# Substitutions in a minibinder against MJ0142

The target is the putative toxin MJ0142 from *Methanocaldococcus jannaschii*: MRLKIMELRYKRELEKLIEKAEKSLEASENLYNSEFYDFAVSRIYYSMFYCVKALLLTKEINPKKHSGVLKMFAKEFIKTNELDVELFEYINEAYNYRQTADYDATIEIKKEEAEYLLHKGHIFLNKTKKYLISKNILKGENDNTKS

The starting design is a helical minibinder of 67 residues: SEAEEAERLSREVRRLVSKYRKQAERKGFPRKETARFLGDILIELYDGPSLAQLRSLIERLEERLRQ

The two are predicted to dock like this:
């Protein structure tokens, strides 16, 4: 009973995190198309961050601080080789671009940089969903799991 | 400031992580060993390191890059 109840709540929270990741990435595409590259990069970063929070929930880990989330991502997924170090680099790149734009108002994110990060955001989301599907935690989007 | 220096060193660590990962891939280093090494670097990076610890992370990465 208790494990069943925890599993249902956990699954709902994880699904909400993935939905937030999807919506953030969709918003970033709209911002990119409107040439608001700084805003687009910020949304790409948050999409990746929500993905990491969802991944950590599969290990029943829910850190409150941003640095704790990235530390545990390295510990539970990167060091273990469950996910490629490349994914950690993608979220770091998005974070660095977002921080640079926020820290120095004279620096503007170029179209090519936003486009690069948007592409990596899609890869990050796809690999996250594939991992979760492989663990029987998610079914495909509206697609059902008729693999 | 010390906080600004820590952030600068942290960015350098992340840059070197990316550089080493790419080198390890080109040279065909074992993926599991590379993941363990870089994972330890990243765990330490986000565990509130001192400036001395940040400099140590950089030295460890630079040593590996010379292989």
């Amino acid at each position: 009973m208790r494990l069943k109840i925890m599993e249902l709540r956990y699954k709902r929270e994880l699904e909400k995190l993935i939905e937030k990741a999807e919506k953030s990435l969709e918003a970033s595409e709209n911002l990119y198309n409107s040439e608001f590259y700084d805003f687009a990069v910020s949304r790409i970063y948050y999409s990746m961050f929500y993905c990491v929070k969802a991944l950590l929930l599969t290990k029943e880990i829910n850190p409150k601080k941003h640095s704790g989330v990235l530390k545990m991502f390295a510990k539970e997924f990167i060091k273990t080789n469950e996910l490629d170090v490349e994914l950690f680099e993608y979220i770091n790149e998005a974070y660095n671009y977002r921080q640079t734009a926020d820290y120095d108002a004279t620096i503007e994110i170029k179209k090519e940089e936003a486009e690069y990060l948007l592409h990596k955001g899609h890869i990050f989301l796809n690999k996250t969903k594939k991992y979760l599907i492989s663990k029987n935690i998610l079914k495909g989007e509206n697609d059902n799991t008729k693999s | 400031s010390e906080a600004e220096e820590a952030e600068r060193l942290s960015r350098e660590v992340r840059r070197l992580v990316s550089k080493y990962r790419k080198q390890a891939e080109r040279k065909g280093f074992p993926r599991k060993e590379t993941a363990r090494f870089l994972g330890d670097i990243l765990i330490e990076l986000y565990d509130g390191p001192s400036l001395a610890q940040l400099r140590s992370l950089i030295e460890r990465l630079e040593e590996r890059l010379r292989q």

The site is a mostly helical surface between target His66 and Asn92. It offers a basic group (Lys71, Lys75, Lys79), an acidic group (Asp84, Glu86, Glu89) and several nonpolar side chains (Leu70, Ala74, Val85, Phe88). The binder's first helix faces the glutamates, while its second runs along the lysines and nonpolar residues. All structures and outcomes described here are computed from predicted interfaces, not measured.

## Round 1: E4R/R36A

Binder Glu4, in the first helix, grazes target Tyr103, and binder Arg36, in the second, rests against target Lys79. Replacing both is predicted to weaken binding relative to the starting design. The model cannot place the variant reliably, so its contacts do not explain the loss.

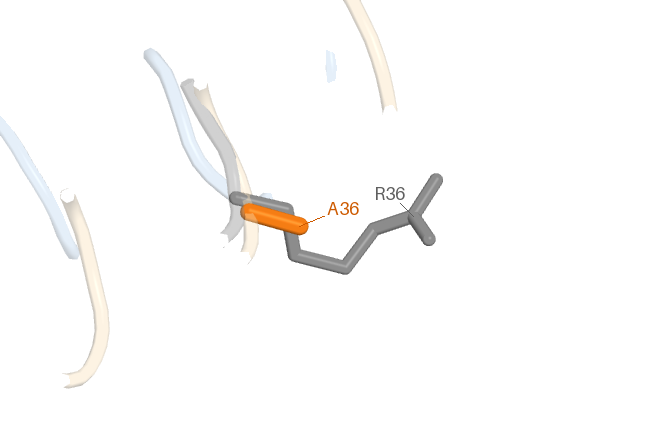
R36A, with the old binder overlaid on the new pose, the old side chain gray and the new one orange; target residues, blue in other close-ups, are too distant to draw. These views use one predicted model apiece and draw its polar contacts as dashes; only those that persist from model to model count as bonds in the text.

## Round 2: Y46W/D47L

Binder Tyr46 ends the second helix against target Ser67, Leu70, Lys71 and Phe88, with a hydrogen bond to Asn92. In the following loop, binder Asp47 forms a salt bridge with target Lys71. Predicted affinity falls sharply, and no dependable pose emerges. The larger indole may fit poorly, or leucine may be a poor partner for the lysine's charge.

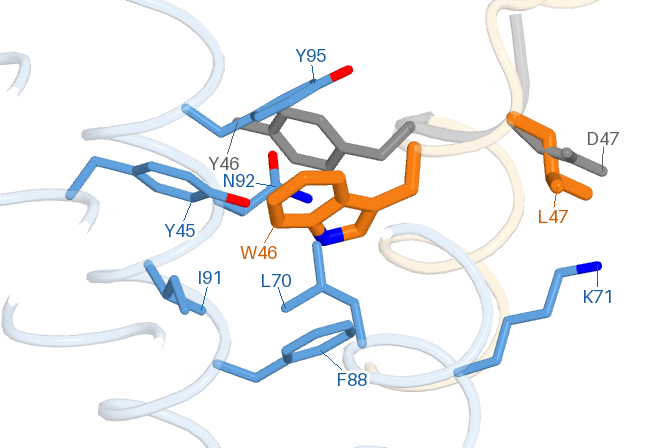
Y46W/D47L near target Leu70, Lys71, Phe88 and Asn92, with the old binder overlaid on the new pose.

## Round 3: R31P

Binder Arg31, early in the second helix, forms a salt bridge with target Asp84. Proline is predicted to boost binding and is carried forward. It gives up the bridge and only brushes target Asn81, so contacts do not account for the gain. Proline often suits a helix's first turn and may steady the backbone here.

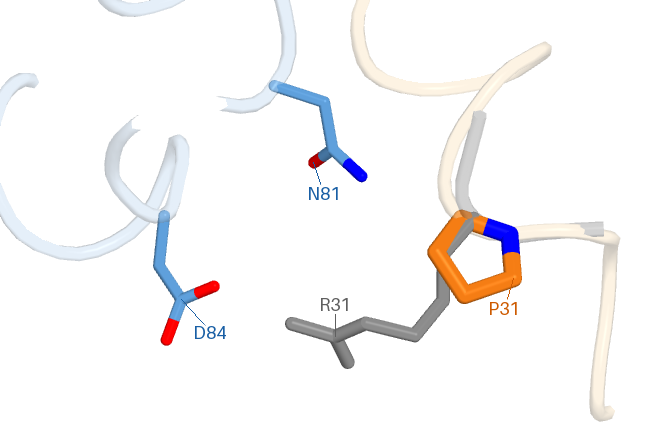
R31P beside target Asn81 and Asp84.

## Round 4: S18N/S50N

Binder Ser18, in the first helix, hydrogen-bonds to target Glu89, whereas binder Ser50 lies in a loop without lasting target contact. By the model, the variant is far less likely to bind than the best design so far. Its placement is uncertain. Asparagine may be too long for position 18, although an effect on the loop cannot be excluded.

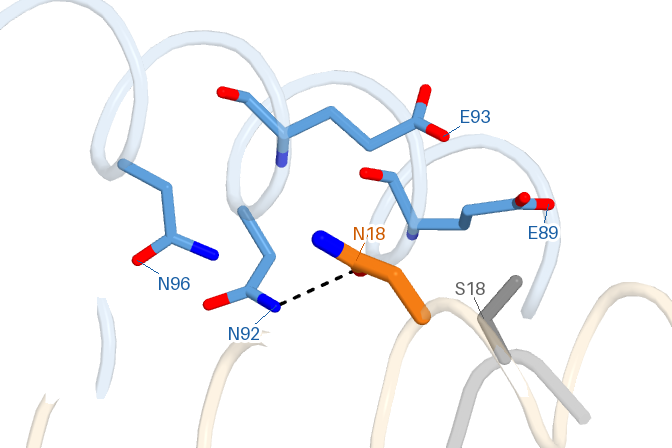
S18N with target Glu89, Asn92, Glu93 and Asn96.

## Round 5: I43Q

In the second helix, binder Ile43 lies against target Lys71, Ala74 and Lys75. Glutamine is predicted to be severely damaging, and no reliable complex results. Alanine and the hydrocarbon stems of lysines can form a nonpolar surface, which would probably repay little of the cost of stripping water from an amide.

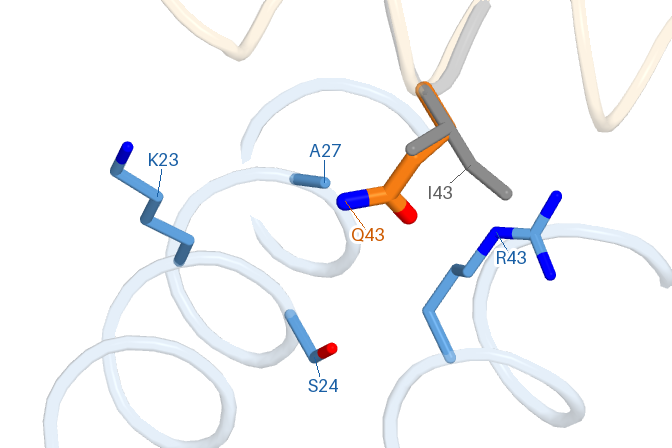
I43Q near target Lys23, Ser24, Ala27 and Arg43, with the old binder overlaid on the new pose.

## Round 6: I43V/D47S

Binder Ile43, on that same surface, loses a carbon, and binder Asp47, paired with target Lys71, loses its charge. Together the substitutions are predicted to strengthen binding greatly, and both join R31P in the best design so far.

Binder Val43 keeps isoleucine's partners, Ser47 only skims target Lys71, and binder Tyr46 leaves target Ser67. Smaller side chains may let the helix settle more comfortably, but neither substitution can be credited alone.

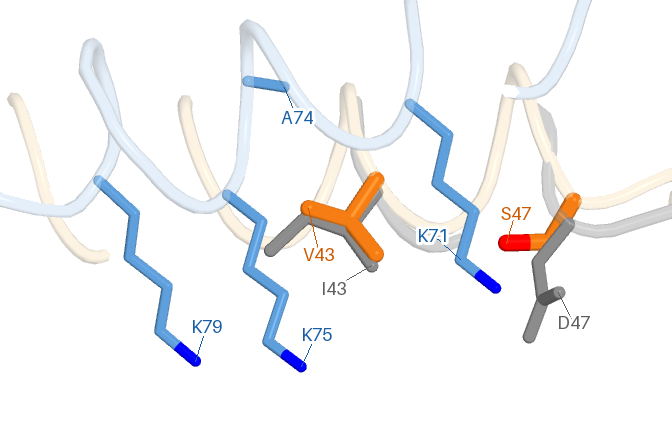
I43V/D47S with target Lys71, Ala74, Lys75 and Lys79.

## Round 7: E7R/R36A

Binder Glu7, in the first helix, lightly touches target Gln99, and binder Arg36 now only grazes target Lys79. With both replaced, predicted affinity falls steeply. The new Arg7 finds no lasting partner, and Ala36 stays at the margin. The binder shifts, its Arg14 abandoning target Asn92, Tyr95 and Asn96 for a salt bridge with Glu93, apparently a poor exchange.

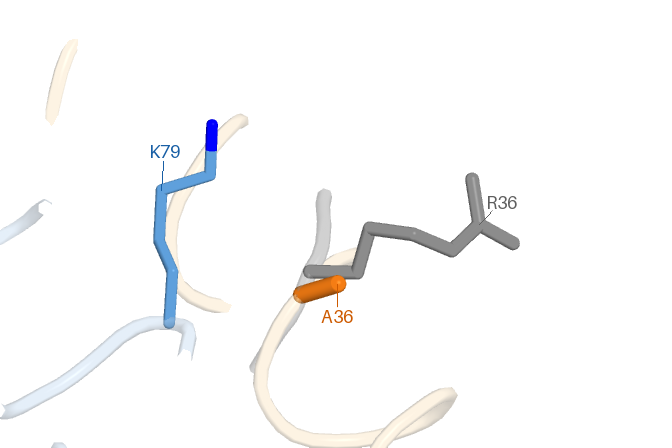
R36A beside target Lys79.

## Round 8: R36A

Binder Arg36, with its faint contact to target Lys79, is now replaced alone. This is predicted to diminish binding greatly. Ala36 still grazes the lysine, but the pose moves and binder Arg14 loses the same partners, despite new contacts along the second helix. E7R is therefore unnecessary for a large loss. Arg36 may help position this version of the binder indirectly, though its own contact does not show how.

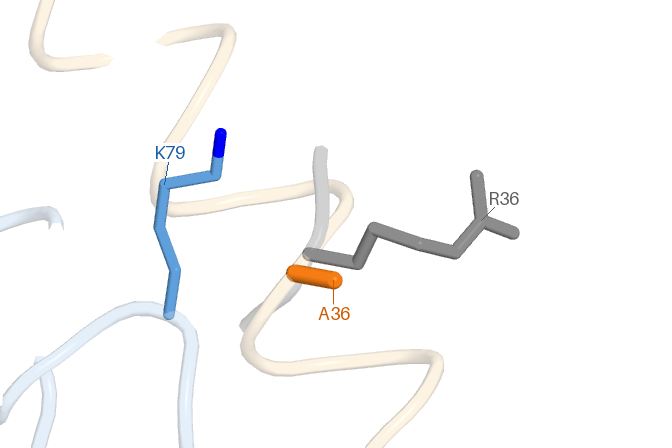
R36A alone, with target Lys79.

## Round 9: L38T/Y46D

In the second helix, binder Leu38 covers target Val85, while binder Tyr46 meets target Leu70, Lys71, Phe88 and Asn92. The modelled variant is much less likely to bind and has no trustworthy pose. Both substitutions put smaller, more polar groups opposite nonpolar surface, so either could be responsible.

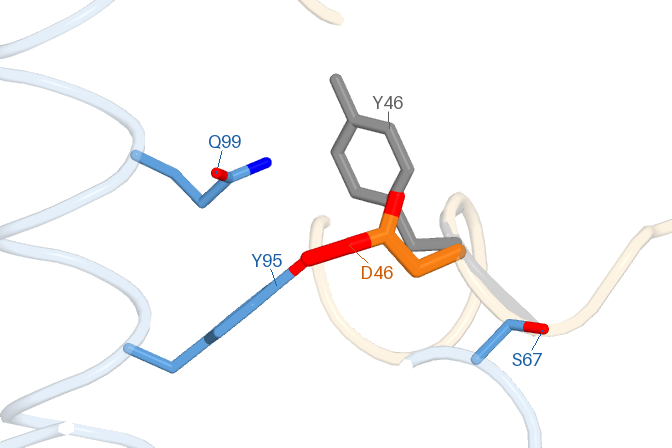
Y46D near target Ser67, Tyr95 and Gln99, with the old binder overlaid on the new pose.

## Round 10: R14F/R36A

Binder Arg14, in the first helix, lies against target Asn92 and Tyr95 and hydrogen-bonds to Asn96; binder Arg36 brushes target Lys79. Predicted affinity rises, and both substitutions enter the best design so far.

The new Phe14 sits on target Phe88, Glu89 and Asn92, while binder Ala36 remains peripheral and Tyr46 regains target Ser67. Because this variant differs from that of round 8 only by R14F, phenylalanine earns the credit. Its ring probably provides a hydrophobic anchor that outweighs or removes the cost of R36A.

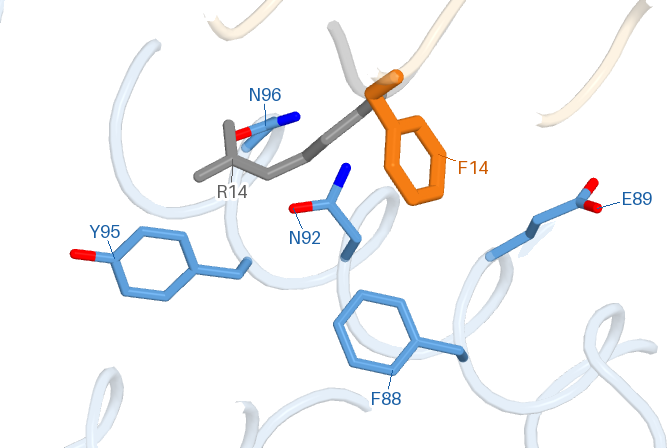
R14F with target Phe88, Glu89, Asn92, Tyr95 and Asn96.

## Round 11: Y46F/S47G

Binder Tyr46 contacts target Ser67, Leu70, Lys71 and Phe88 and hydrogen-bonds to Asn92, while binder Ser47 skims Lys71. The pair of substitutions is predicted to weaken binding. In a shifted pose, binder Phe46 touches target Ser67, Leu70 and Tyr95, and binder Phe14 leaves target Phe88 and Glu89. The missing hydroxyl, a more flexible loop at glycine, or both may let the binder slide.

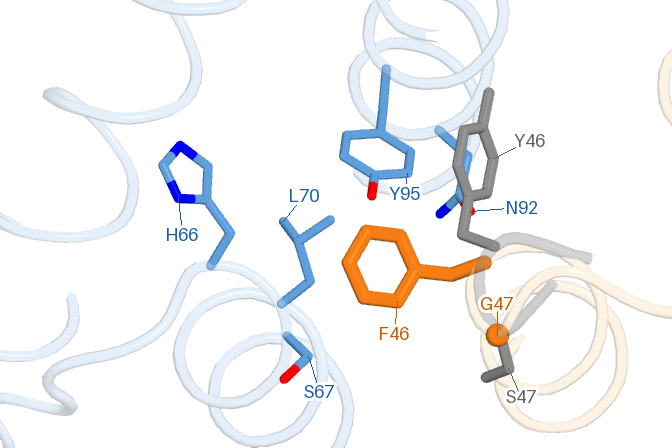
Y46F/S47G near target Ser67, Leu70, Asn92 and Tyr95, with the old binder overlaid on the new pose.

## Round 12: K32S/Q53V

Binder Lys32, in the second helix, just reaches target Asn81; binder Gln53, in the third, has no regular target partner. The substitutions are predicted to be tolerated, without enough benefit to be kept. Serine and valine are just as uninvolved at the interface, which probably explains the result.

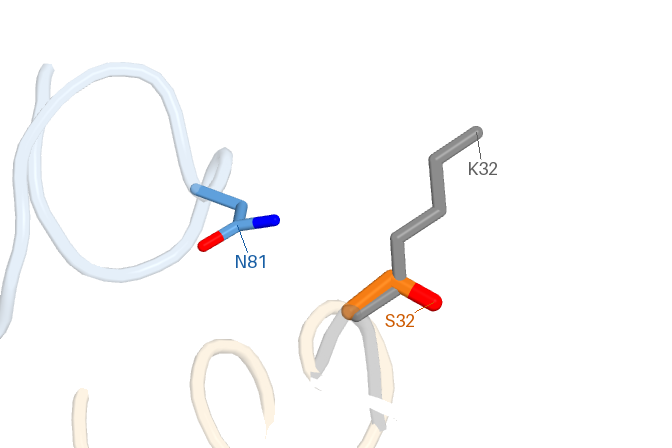
K32S beside target Asn81.

## Round 13: R21K/P31T

From the first helix, binder Arg21 lies over target Val85 and forms salt bridges with Glu86 and Glu89. Binder Pro31 brushes target Asn81. Replacing both is predicted to diminish binding.

The new Lys21 keeps Val85 but pairs with target Asp84, and Thr31 stays marginal. Binder Phe14 and Ser18 lose interactions with target Glu89, and binder Leu38 leaves Val85. Arginine's broad guanidinium may span the glutamates better than lysine can, although losing proline could also contribute.

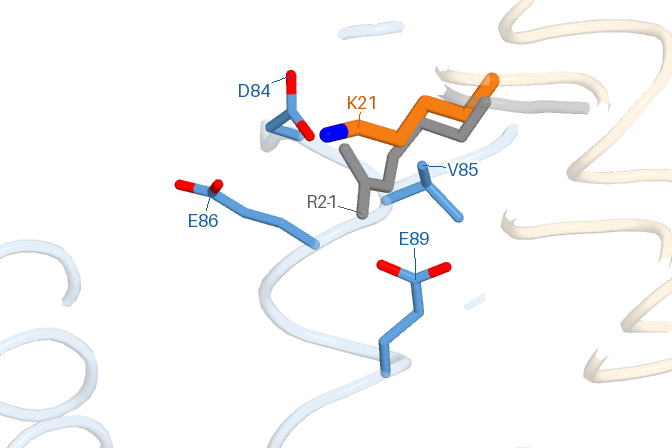
R21K with target Asp84, Val85, Glu86 and Glu89.

## Round 14: R11K/D40E

Binder Arg11, in the first helix, has no persistent target contact, while Asp40, in the second, forms a salt bridge with target Lys79. Predicted affinity is essentially unchanged, and the best design so far stands. Binder Glu40 preserves the bridge, suggesting that either acid serves. Binder Tyr46 loses its hydrogen bond to target Asn92, while binder Ser47 gains one to target Lys71.

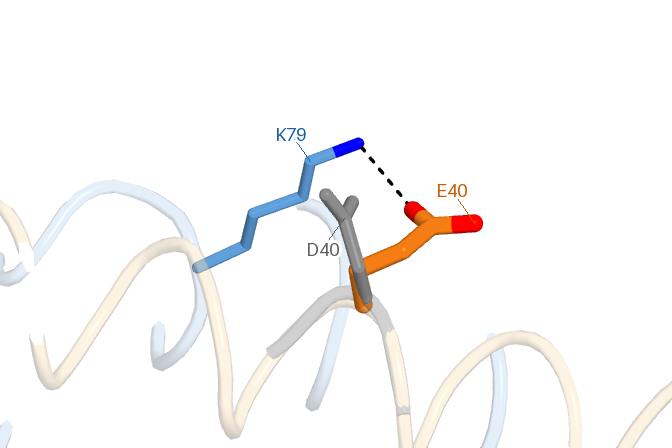
D40E beside target Lys79.

## Round 15: V17F

Binder Val17, in the first helix, makes glancing contact with target Val85. Phenylalanine is predicted to be tolerated but is not adopted. Its ring covers target Val85 and Glu89, while binder Arg21 loses its packing against that glutamate. One contact may simply replace another.

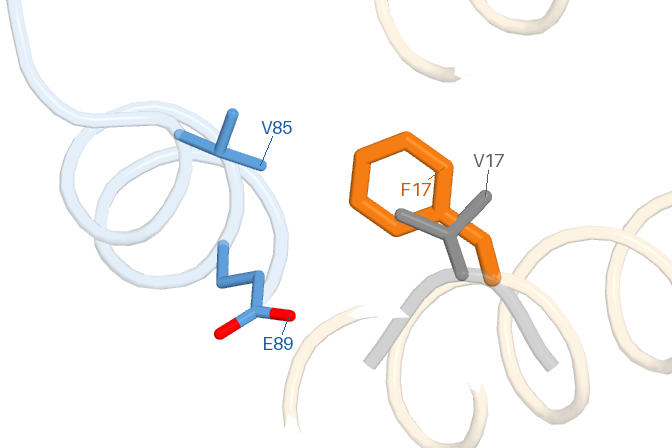
V17F with target Val85 and Glu89.

## Round 16: F14W

Binder Phe14 rests on target Phe88, Glu89 and Asn92. By the model, the tryptophan variant is about as likely to bind, so phenylalanine stays. The indole keeps those partners and hydrogen-bonds to Asn92, while binder Tyr46 loses its own bond there and its contact with target Ser67. Either ring appears to fit.

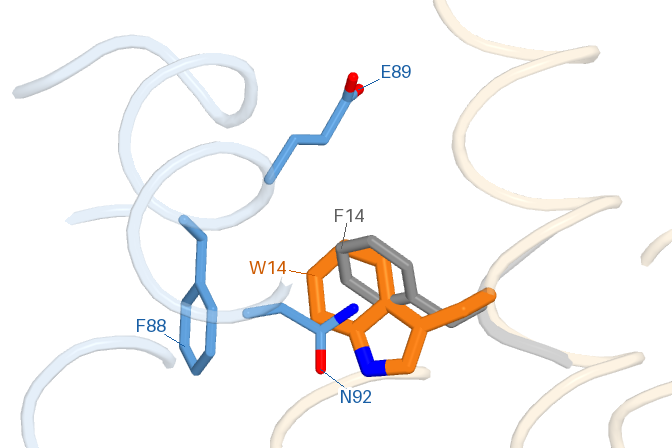
F14W with target Phe88, Glu89 and Asn92.

## Round 17: S47E/G48N

In the binder's loop, Ser47 lightly touches target Lys71, and Gly48 has no lasting target contact. Predicted affinity holds level, and neither substitution is retained. Binder Glu47 leans on the lysine without forming a salt bridge. Any gain may be offset elsewhere, since binder Arg21 loses its bridge to target Glu86 and binder Glu25 approaches the similarly charged target Asp84.

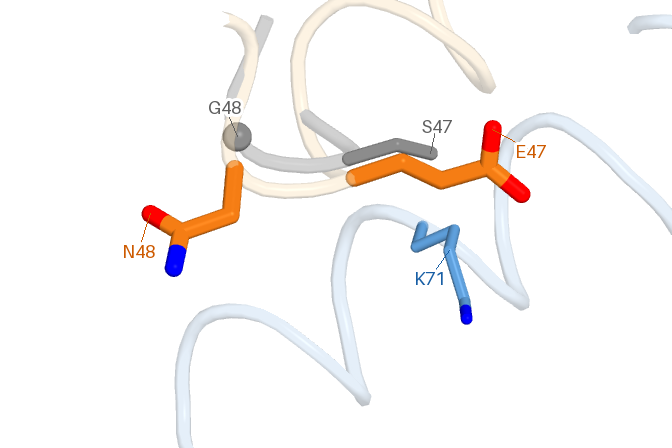
S47E/G48N beside target Lys71.

## Round 18: A35Y

Binder Ala35, in the second helix, sits against target Asn81. Tyrosine is predicted to be highly damaging. It reaches target Asp84 and Val85 as well as Asn81, but binder Phe14 loses its packing on target Glu89, and binder Ser18 its hydrogen bond there. The bulky ring may disturb the close fit that a methyl group allows.

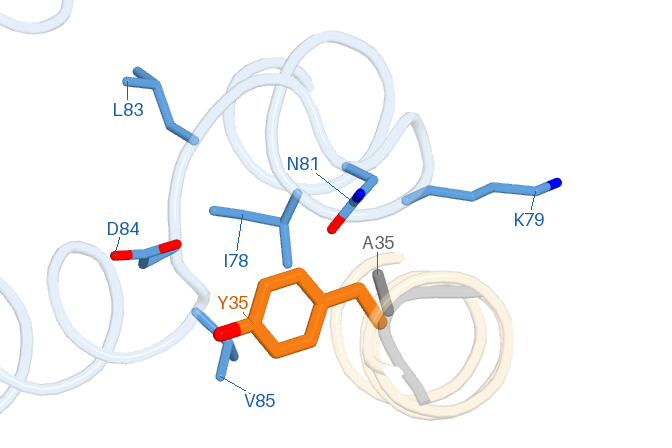
A35Y among target Ile78, Lys79, Asn81, Asp84 and Val85.

## Round 19: F14N/K32Q

Binder Phe14 covers target Phe88, Glu89 and Asn92, and binder Lys32 grazes target Asn81. The substitutions are predicted to weaken binding. The new Asn14 scarcely reaches Phe88 and Asn92, whereas binder Gln32 hydrogen-bonds to target Asn81 and the backbone of Thr80. Binder Arg21 also loses its bridge to target Glu86. Lost aromatic packing plausibly outweighs the added bonds, although the substitutions are not tested separately.

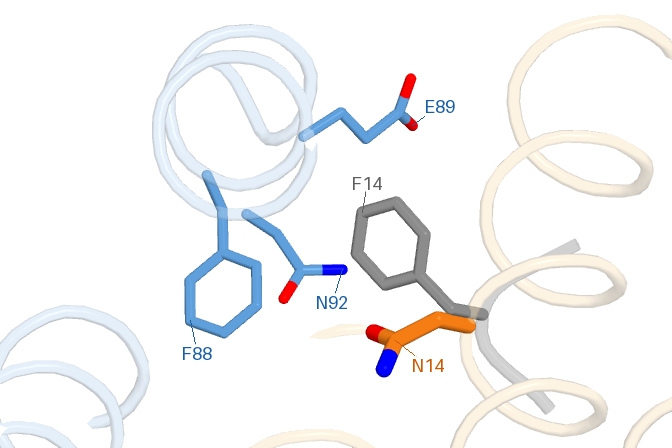
F14N with target Phe88, Glu89 and Asn92.

## The combination R14F/R31P/R36A/I43V/D47S

The best design overall comes from round 10 and is predicted to bind far more strongly than the starting design: SEAEEAERLSREVFRLVSKYRKQAERKGFPPKETAAFLGDILVELYSGPSLAQLRSLIERLEERLRQ

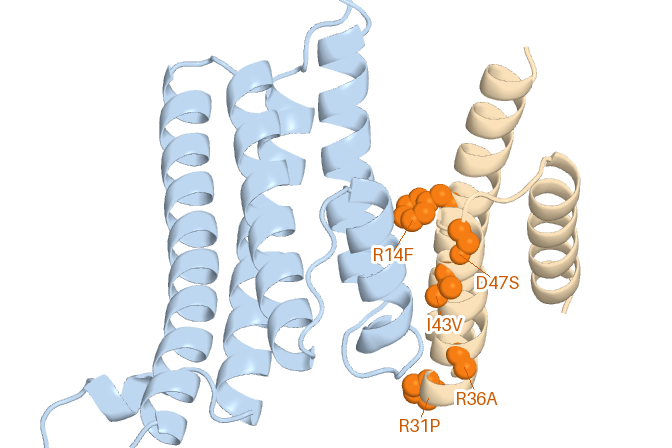
The whole final complex, with the target pale blue, the binder pale orange and the side chains that differ from the start as orange spheres.

## What MJ0142 wants from a binder

In this confidently modelled interface, binder Phe14, Leu42 and Tyr46 gather around target Phe88. The predictions favor phenylalanine or tryptophan at binder position 14 and keeping tyrosine at 46, although every replacement of that tyrosine comes with a second substitution. They also favor aliphatic residues along the second helix, with Leu38 on target Val85 and binder Val43 against target Lys71, Ala74 and Lys75.

Around this core, the favored design pairs binder Arg21 with target Glu86 and Glu89, binder Ser18 with Glu89, and an acid at binder position 40 with target Lys79. Proline at binder position 31 is predicted to be advantageous, and position 47 accepts serine or glutamate. Ala36 accompanies Phe14 without any demonstrated benefit of its own.

The predictions argue against a bulky ring at binder position 35, a polar amide at 43, and alanine at 36 while position 14 is arginine. Paired substitutions also suggest avoiding small polar residues at 14, 38 and 46. Overall, they favor preserving the fit of both helices over adding contacts at the rim.